User: The target is a recombinase family protein from Eubacteriales, possibly a single domain of it. Its site spans helix, strand and loop residues.

Target: METPVRIAIYTRVDTADQADIAFNFQERLLEAYAKKQGYEVVVSIRDIGNGLSCDRLGLNALLEISPHQVQGVLVKNVDRIGRDLIQVKNWIEQFETPGRKVLSMDDSMTFIRAIQRS

Starting nanobody: QVQLVESGGGLVQPGGSLRLSCAASGSTSSILIMGWYRQAPGEQRESVASMLLPYFPDYADSVKGRFTISRDNAKNTVALQMNSLKPEDTAVYYCHALSYSGGRIEHYWGQGTQVTVSS

How should I read the trials?

Model: All structures and binding effects here are computed, not measured. Each trial alters the binder and is compared with the incumbent, the best design so far. Numbering is sequential along each chain, not an antibody scheme.

User: In CDR3, Leu98 rests against target Glu64. What does leucine 98 to tyrosine do?

Model: Predicted binding is much stronger, making this the incumbent. Tyr98 touches target Ala61 as well as Glu64, so the ring probably covers more of the helix. Binder Leu32 also gains target Ile45, while binder Ile105 loses Asn60 and Ala61.

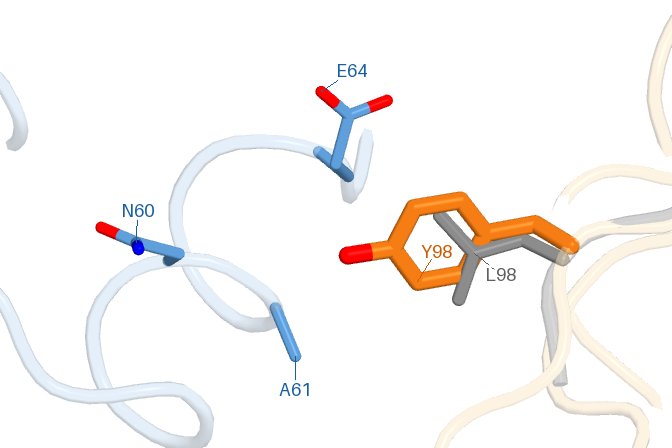
Leucine 98 (gray) to tyrosine (orange), with target Asn60, Ala61 and Glu64 (blue). These views use one predicted model apiece and draw its polar contacts as dashes; the discussion ignores those that don't recur across predictions.

User: Phe56 in CDR2 contacts target Arg6, Val42 and Gln69. What about phenylalanine 56 to isoleucine?

Model: It strengthens predicted binding and is kept. The contacts, including a backbone hydrogen bond to Gln69, are unchanged and do not explain the gain.

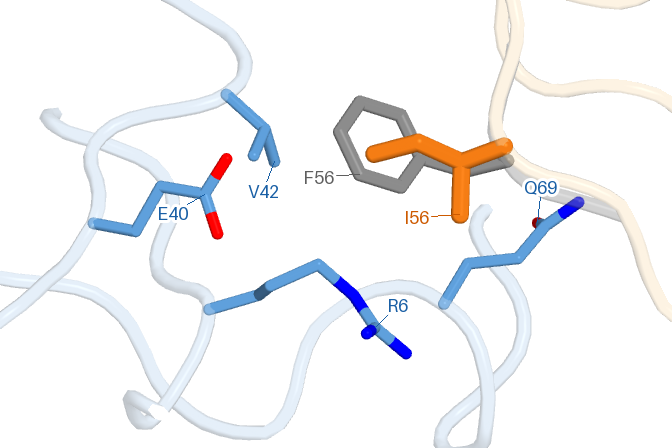
Phenylalanine 56 to isoleucine, with target Arg6, Val42 and Gln69.

User: And tyrosine 98 to serine, replacing the ring against target Ala61 and Glu64?

Model: Predicted binding is much weaker, so Tyr98 stays. Serine hydrogen-bonds to Glu64, which apparently cannot replace a larger side chain's packing.

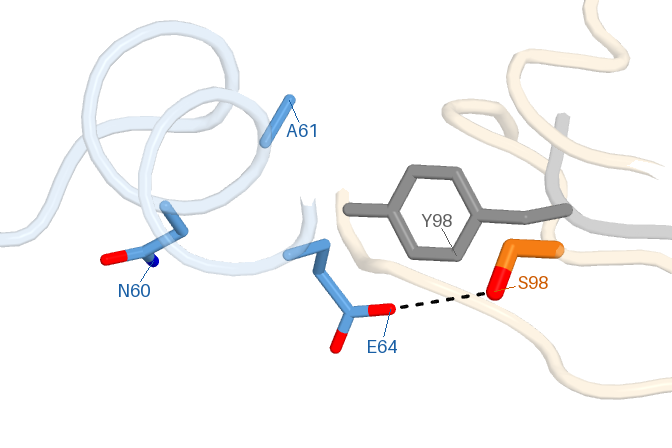
Tyrosine 98 to serine, with target Ala61 and Glu64.

User: Ser50 in CDR2 hydrogen-bonds to target Gln69. How does serine 50 to histidine fare?

Model: Ser50 stays, as predicted binding weakens sharply. The bond to Gln69 now involves backbone; the bulky ring may disrupt a close polar fit.

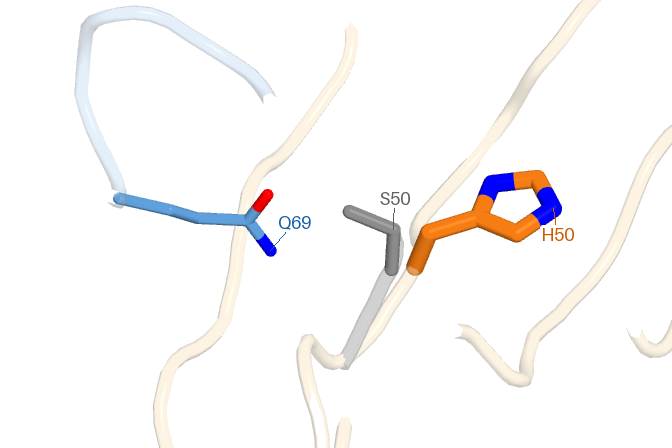
Serine 50 to histidine, with target Gln69.

User: Gly103 in CDR3 grazes target Leu57. What follows from glycine 103 to isoleucine?

Model: Stronger predicted binding, and a new incumbent. Isoleucine also only brushes Leu57, so contacts offer no explanation; it might restrict the loop's flexibility.

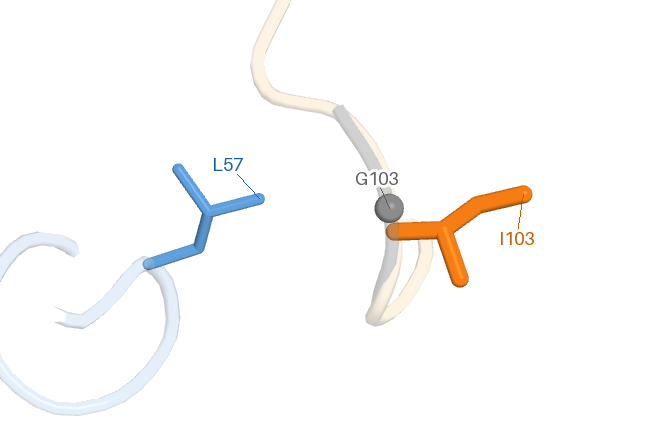
Glycine 103 to isoleucine, with target Leu57.

User: Leu52 in CDR2 lies against target Ile65 and Gln69. What about leucine 52 to valine?

Model: Predicted binding is weaker, and Leu52 remains. Valine keeps both partners, but binder Leu32 loses target Ile45, suggesting that the shorter side chain shifts nearby packing.

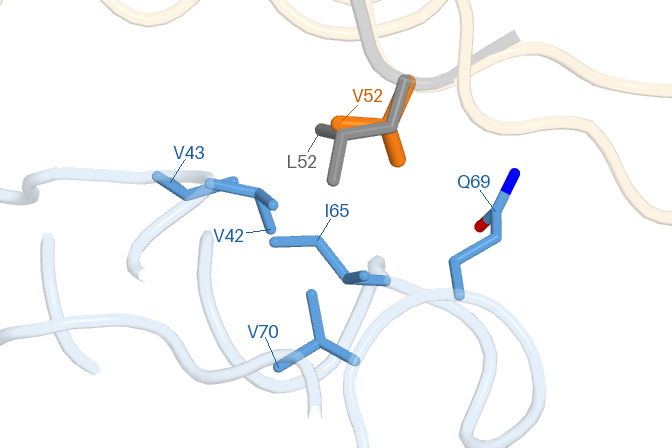
Leucine 52 to valine, with target Ile65 and Gln69.

User: Tyr100 in CDR3 touches target Ile45, Leu57, Gly58 and Ala61, and hydrogen-bonds to the backbone of Arg46 and Gly58. What does tyrosine 100 to methionine do?

Model: It greatly weakens predicted binding and is dropped. Methionine holds only Ile45 and Leu57. The likely cost is losing both the broad ring and its hydrogen-bonding hydroxyl.

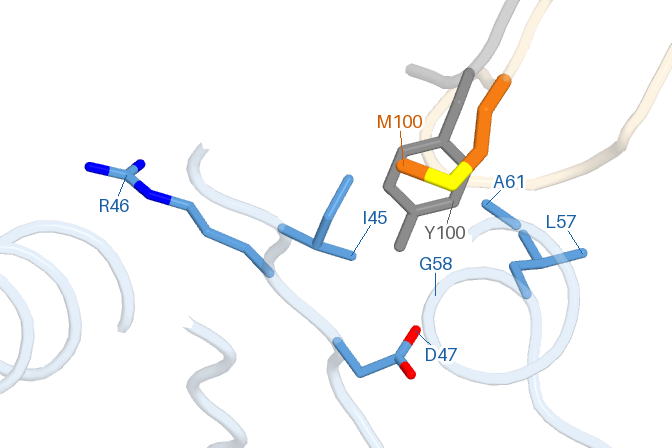
Tyrosine 100 to methionine, with target Ile45, Arg46, Leu57 and Gly58.

User: In CDR1, Leu32 touches target Ile45 and Ile65, and Ile33 touches target Glu64 and Ile65. In CDR3, Ile105 meets target Leu57. What about leucine 32 to alanine, isoleucine 33 to lysine and isoleucine 105 to valine together?

Model: Predicted binding is far weaker, and the incumbent stands. The binder cannot be placed reliably. Lost hydrophobic bulk or a charge near Ile65 could be responsible, but no substitution is isolated.

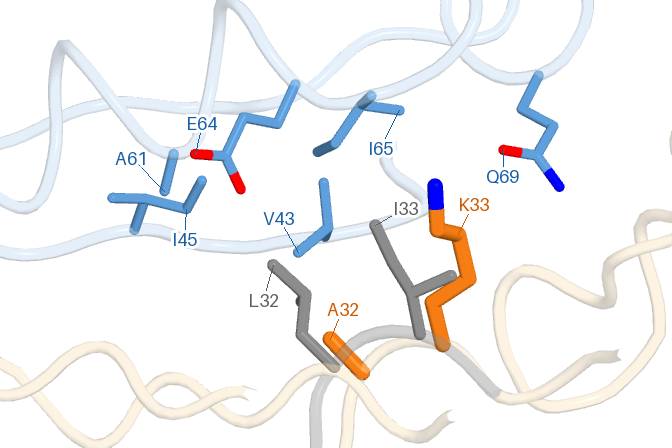
Leucine 32 to alanine and isoleucine 33 to lysine, with target Ile45, Glu64 and Ile65.

User: Another trial combines leucine 52 to methionine, isoleucine 56 to arginine and isoleucine 103 to leucine. The old residues respectively touch target Ile65 and Gln69; Arg6, Val42 and Gln69; and, faintly, Leu57. What happens?

Model: With predicted binding much weaker, none is kept. No dependable arrangement of the complex emerges. Arginine might repel target Arg6, though the effects cannot be separated.

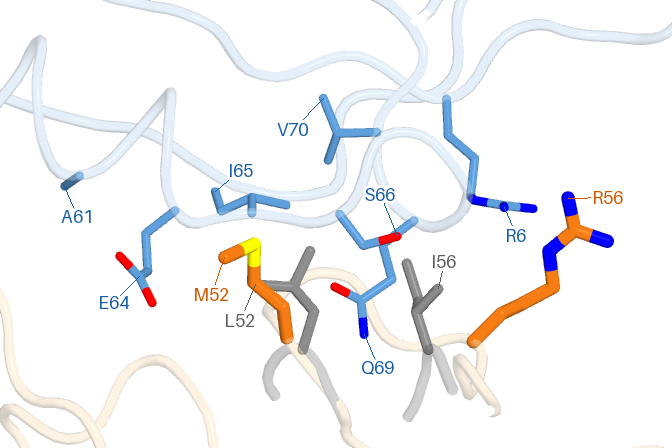
Leucine 52 to methionine and isoleucine 56 to arginine, overlaid on the incumbent's pose, with target Arg6, Ile65 and Gln69.

User: What about leucine 32 to glycine alone, where leucine meets target Ile45 and Ile65?

Model: Predicted binding becomes far weaker, so Leu32 stays. Glycine makes no lasting contact, probably leaving that hydrophobic patch uncovered.

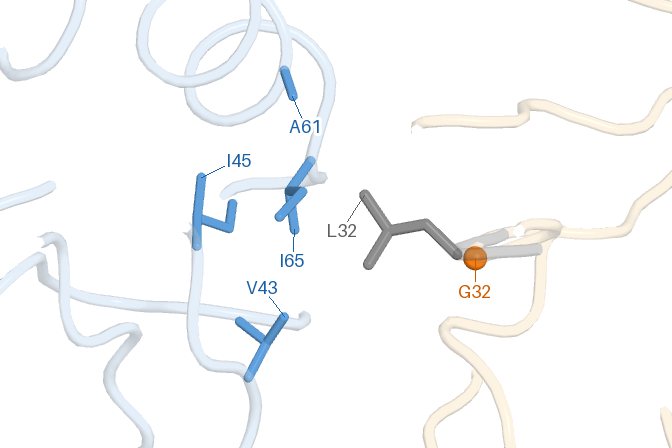
Leucine 32 to glycine, with target Ile45 and Ile65.

User: And leucine 52 to isoleucine, at the contact with target Ile65 and Gln69?

Model: Much weaker predicted binding leaves the incumbent in place. Isoleucine retains only Gln69, and binder Leu32 trades target Ile45 and Ile65 for Val43. Like valine, isoleucine branches beside the backbone, a shape that seems to fit poorly here.

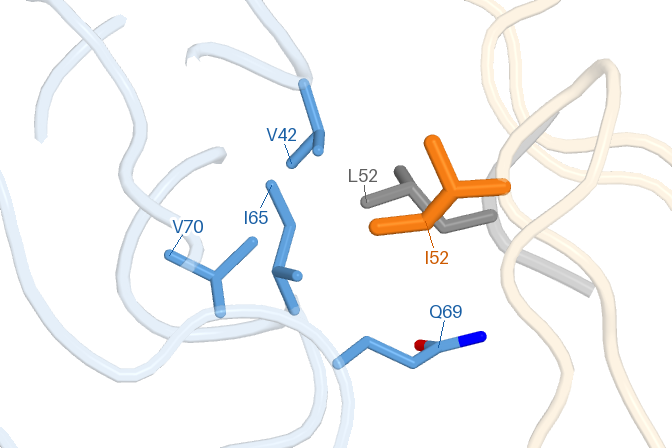
Leucine 52 to isoleucine, with target Ile65 and Gln69.

User: Binder Tyr55 in CDR2 has no stable contact, Tyr98 touches target Ala61 and Glu64, and Ile105 touches target Leu57. How do tyrosine 55 to arginine, tyrosine 98 to leucine and isoleucine 105 to leucine fare together?

Model: Predicted binding is stronger, and all three carry forward. Arg55 forms a salt bridge with target Glu40, Leu98 keeps only Glu64, and Leu105 spans target Leu57, Asn60 and Ala61. Binder His107 also gains a hydrogen bond to Glu64. These gains may offset losing the ring at 98, but no single substitution can be credited.

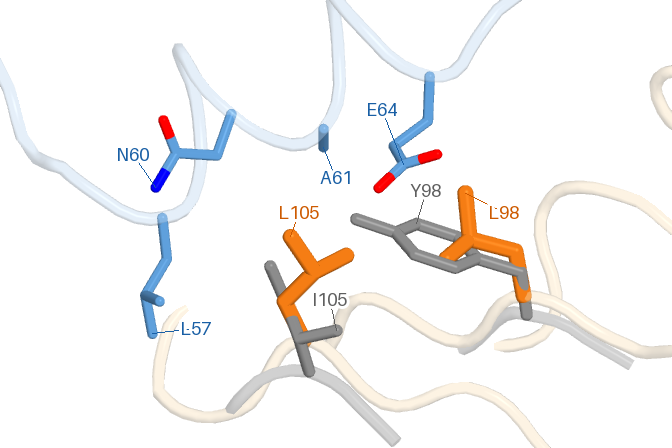
Tyrosine 98 to leucine and isoleucine 105 to leucine, with target Leu57, Asn60, Ala61 and Glu64.

User: Pro57 in CDR2 skims target Gln69. What does proline 57 to threonine do?

Model: Predicted binding is about the same, and proline stays. Threonine hardly reaches Gln69 either, suggesting a peripheral position.

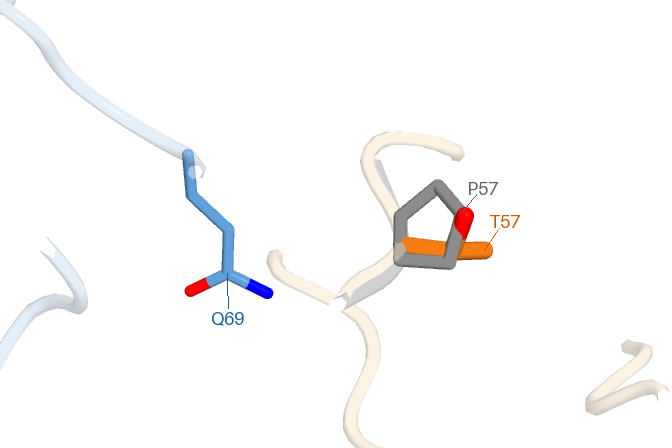
Proline 57 to threonine, with target Gln69.

User: What about leucine 105 to valine, where leucine covers target Leu57, Asn60 and Ala61?

Model: The substitution is dropped because predicted binding is much weaker. Valine touches only Leu57 and appears too short to reach along the helix.

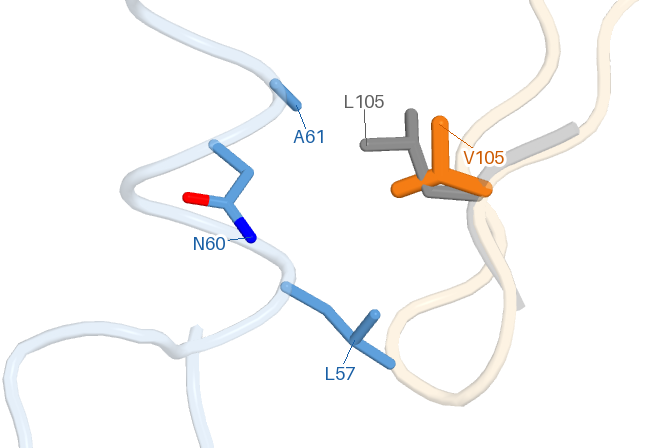
Leucine 105 to valine, with target Leu57, Asn60 and Ala61.

User: Binder Ile33 touches target Ile65, Arg55 pairs with target Glu40, and Leu105 covers that same helix patch. What about isoleucine 33 to valine, arginine 55 to aspartate and leucine 105 to tyrosine?

Model: Together they weaken predicted binding, so the incumbent holds. Tyr105 keeps the patch and adds packing and a hydrogen bond to target Glu64, which binder Leu98 loses. Val33 and Asp55 have no steady partners. Aspartate may be repelled by Glu40, but individual contributions are unresolved.

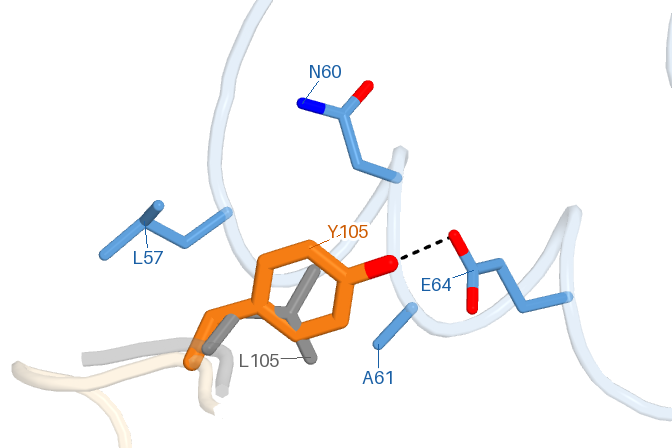
Leucine 105 to tyrosine, with target Leu57, Asn60, Ala61 and Glu64.

User: Gly102 in CDR3 lightly touches target Arg46 and Leu57. And glycine 102 to arginine?

Model: Predicted binding is essentially unchanged, so glycine remains. Arginine reaches target Ile48, while binder Tyr100 loses hydrogen bonds to target Asp47 and Gly58. Gains and losses may cancel.

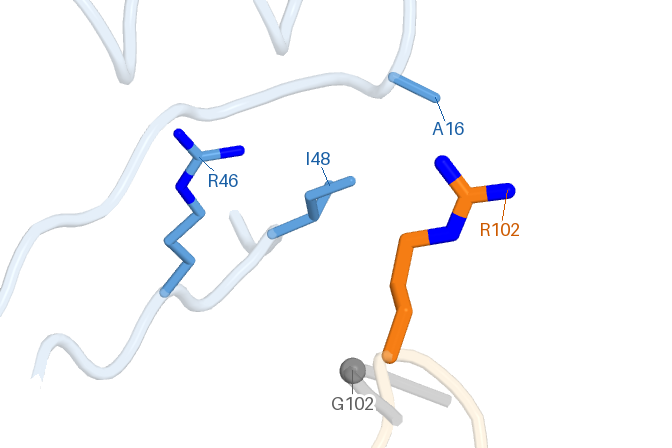
Glycine 102 to arginine, with target Ala16, Arg46 and Ile48.

User: Which design is best overall?

Model: The incumbent carrying tyrosine 55 to arginine, phenylalanine 56 to isoleucine, glycine 103 to isoleucine and isoleucine 105 to leucine, with position 98 back at leucine. Its predicted binding is much stronger than the starting nanobody's, and its interface is modelled with confidence.

Final nanobody: QVQLVESGGGLVQPGGSLRLSCAASGSTSSILIMGWYRQAPGEQRESVASMLLPRIPDYADSVKGRFTISRDNAKNTVALQMNSLKPEDTAVYYCHALSYSGIRLEHYWGQGTQVTVSS

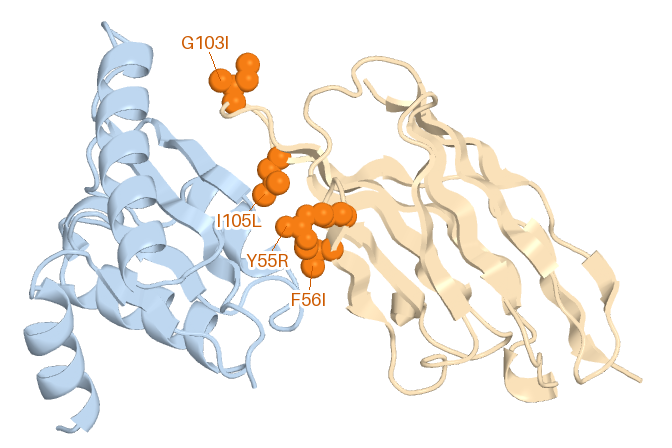
The final complex, with the target pale blue, the binder pale orange and side chains differing from the start as orange spheres.

User: What does this target want from a binder?

Model: The predictions favor well-fitted hydrophobic cover for target Ile45, Leu57, Ala61 and Ile65. On the binder, that means Tyr100 for packing and hydrogen bonds, and leucines at 32, 52 and 105, with Ile33 alongside. Position 98 appears to need bulk, either tyrosine or, in the company of Arg55 and Leu105, leucine. Isoleucine is favored at 56 and 103 for less clear reasons.

Polar contacts complete the modelled interface: the binder's small Ser50 with target Gln69, Asp58 with target Ser66 and His68, Arg55 with target Glu40, and His107 with target Glu64.

The predictions argue against stripping side chains down at 32 or 98, histidine at 50, methionine at 100, valine at 105, and branching beside the backbone at 52.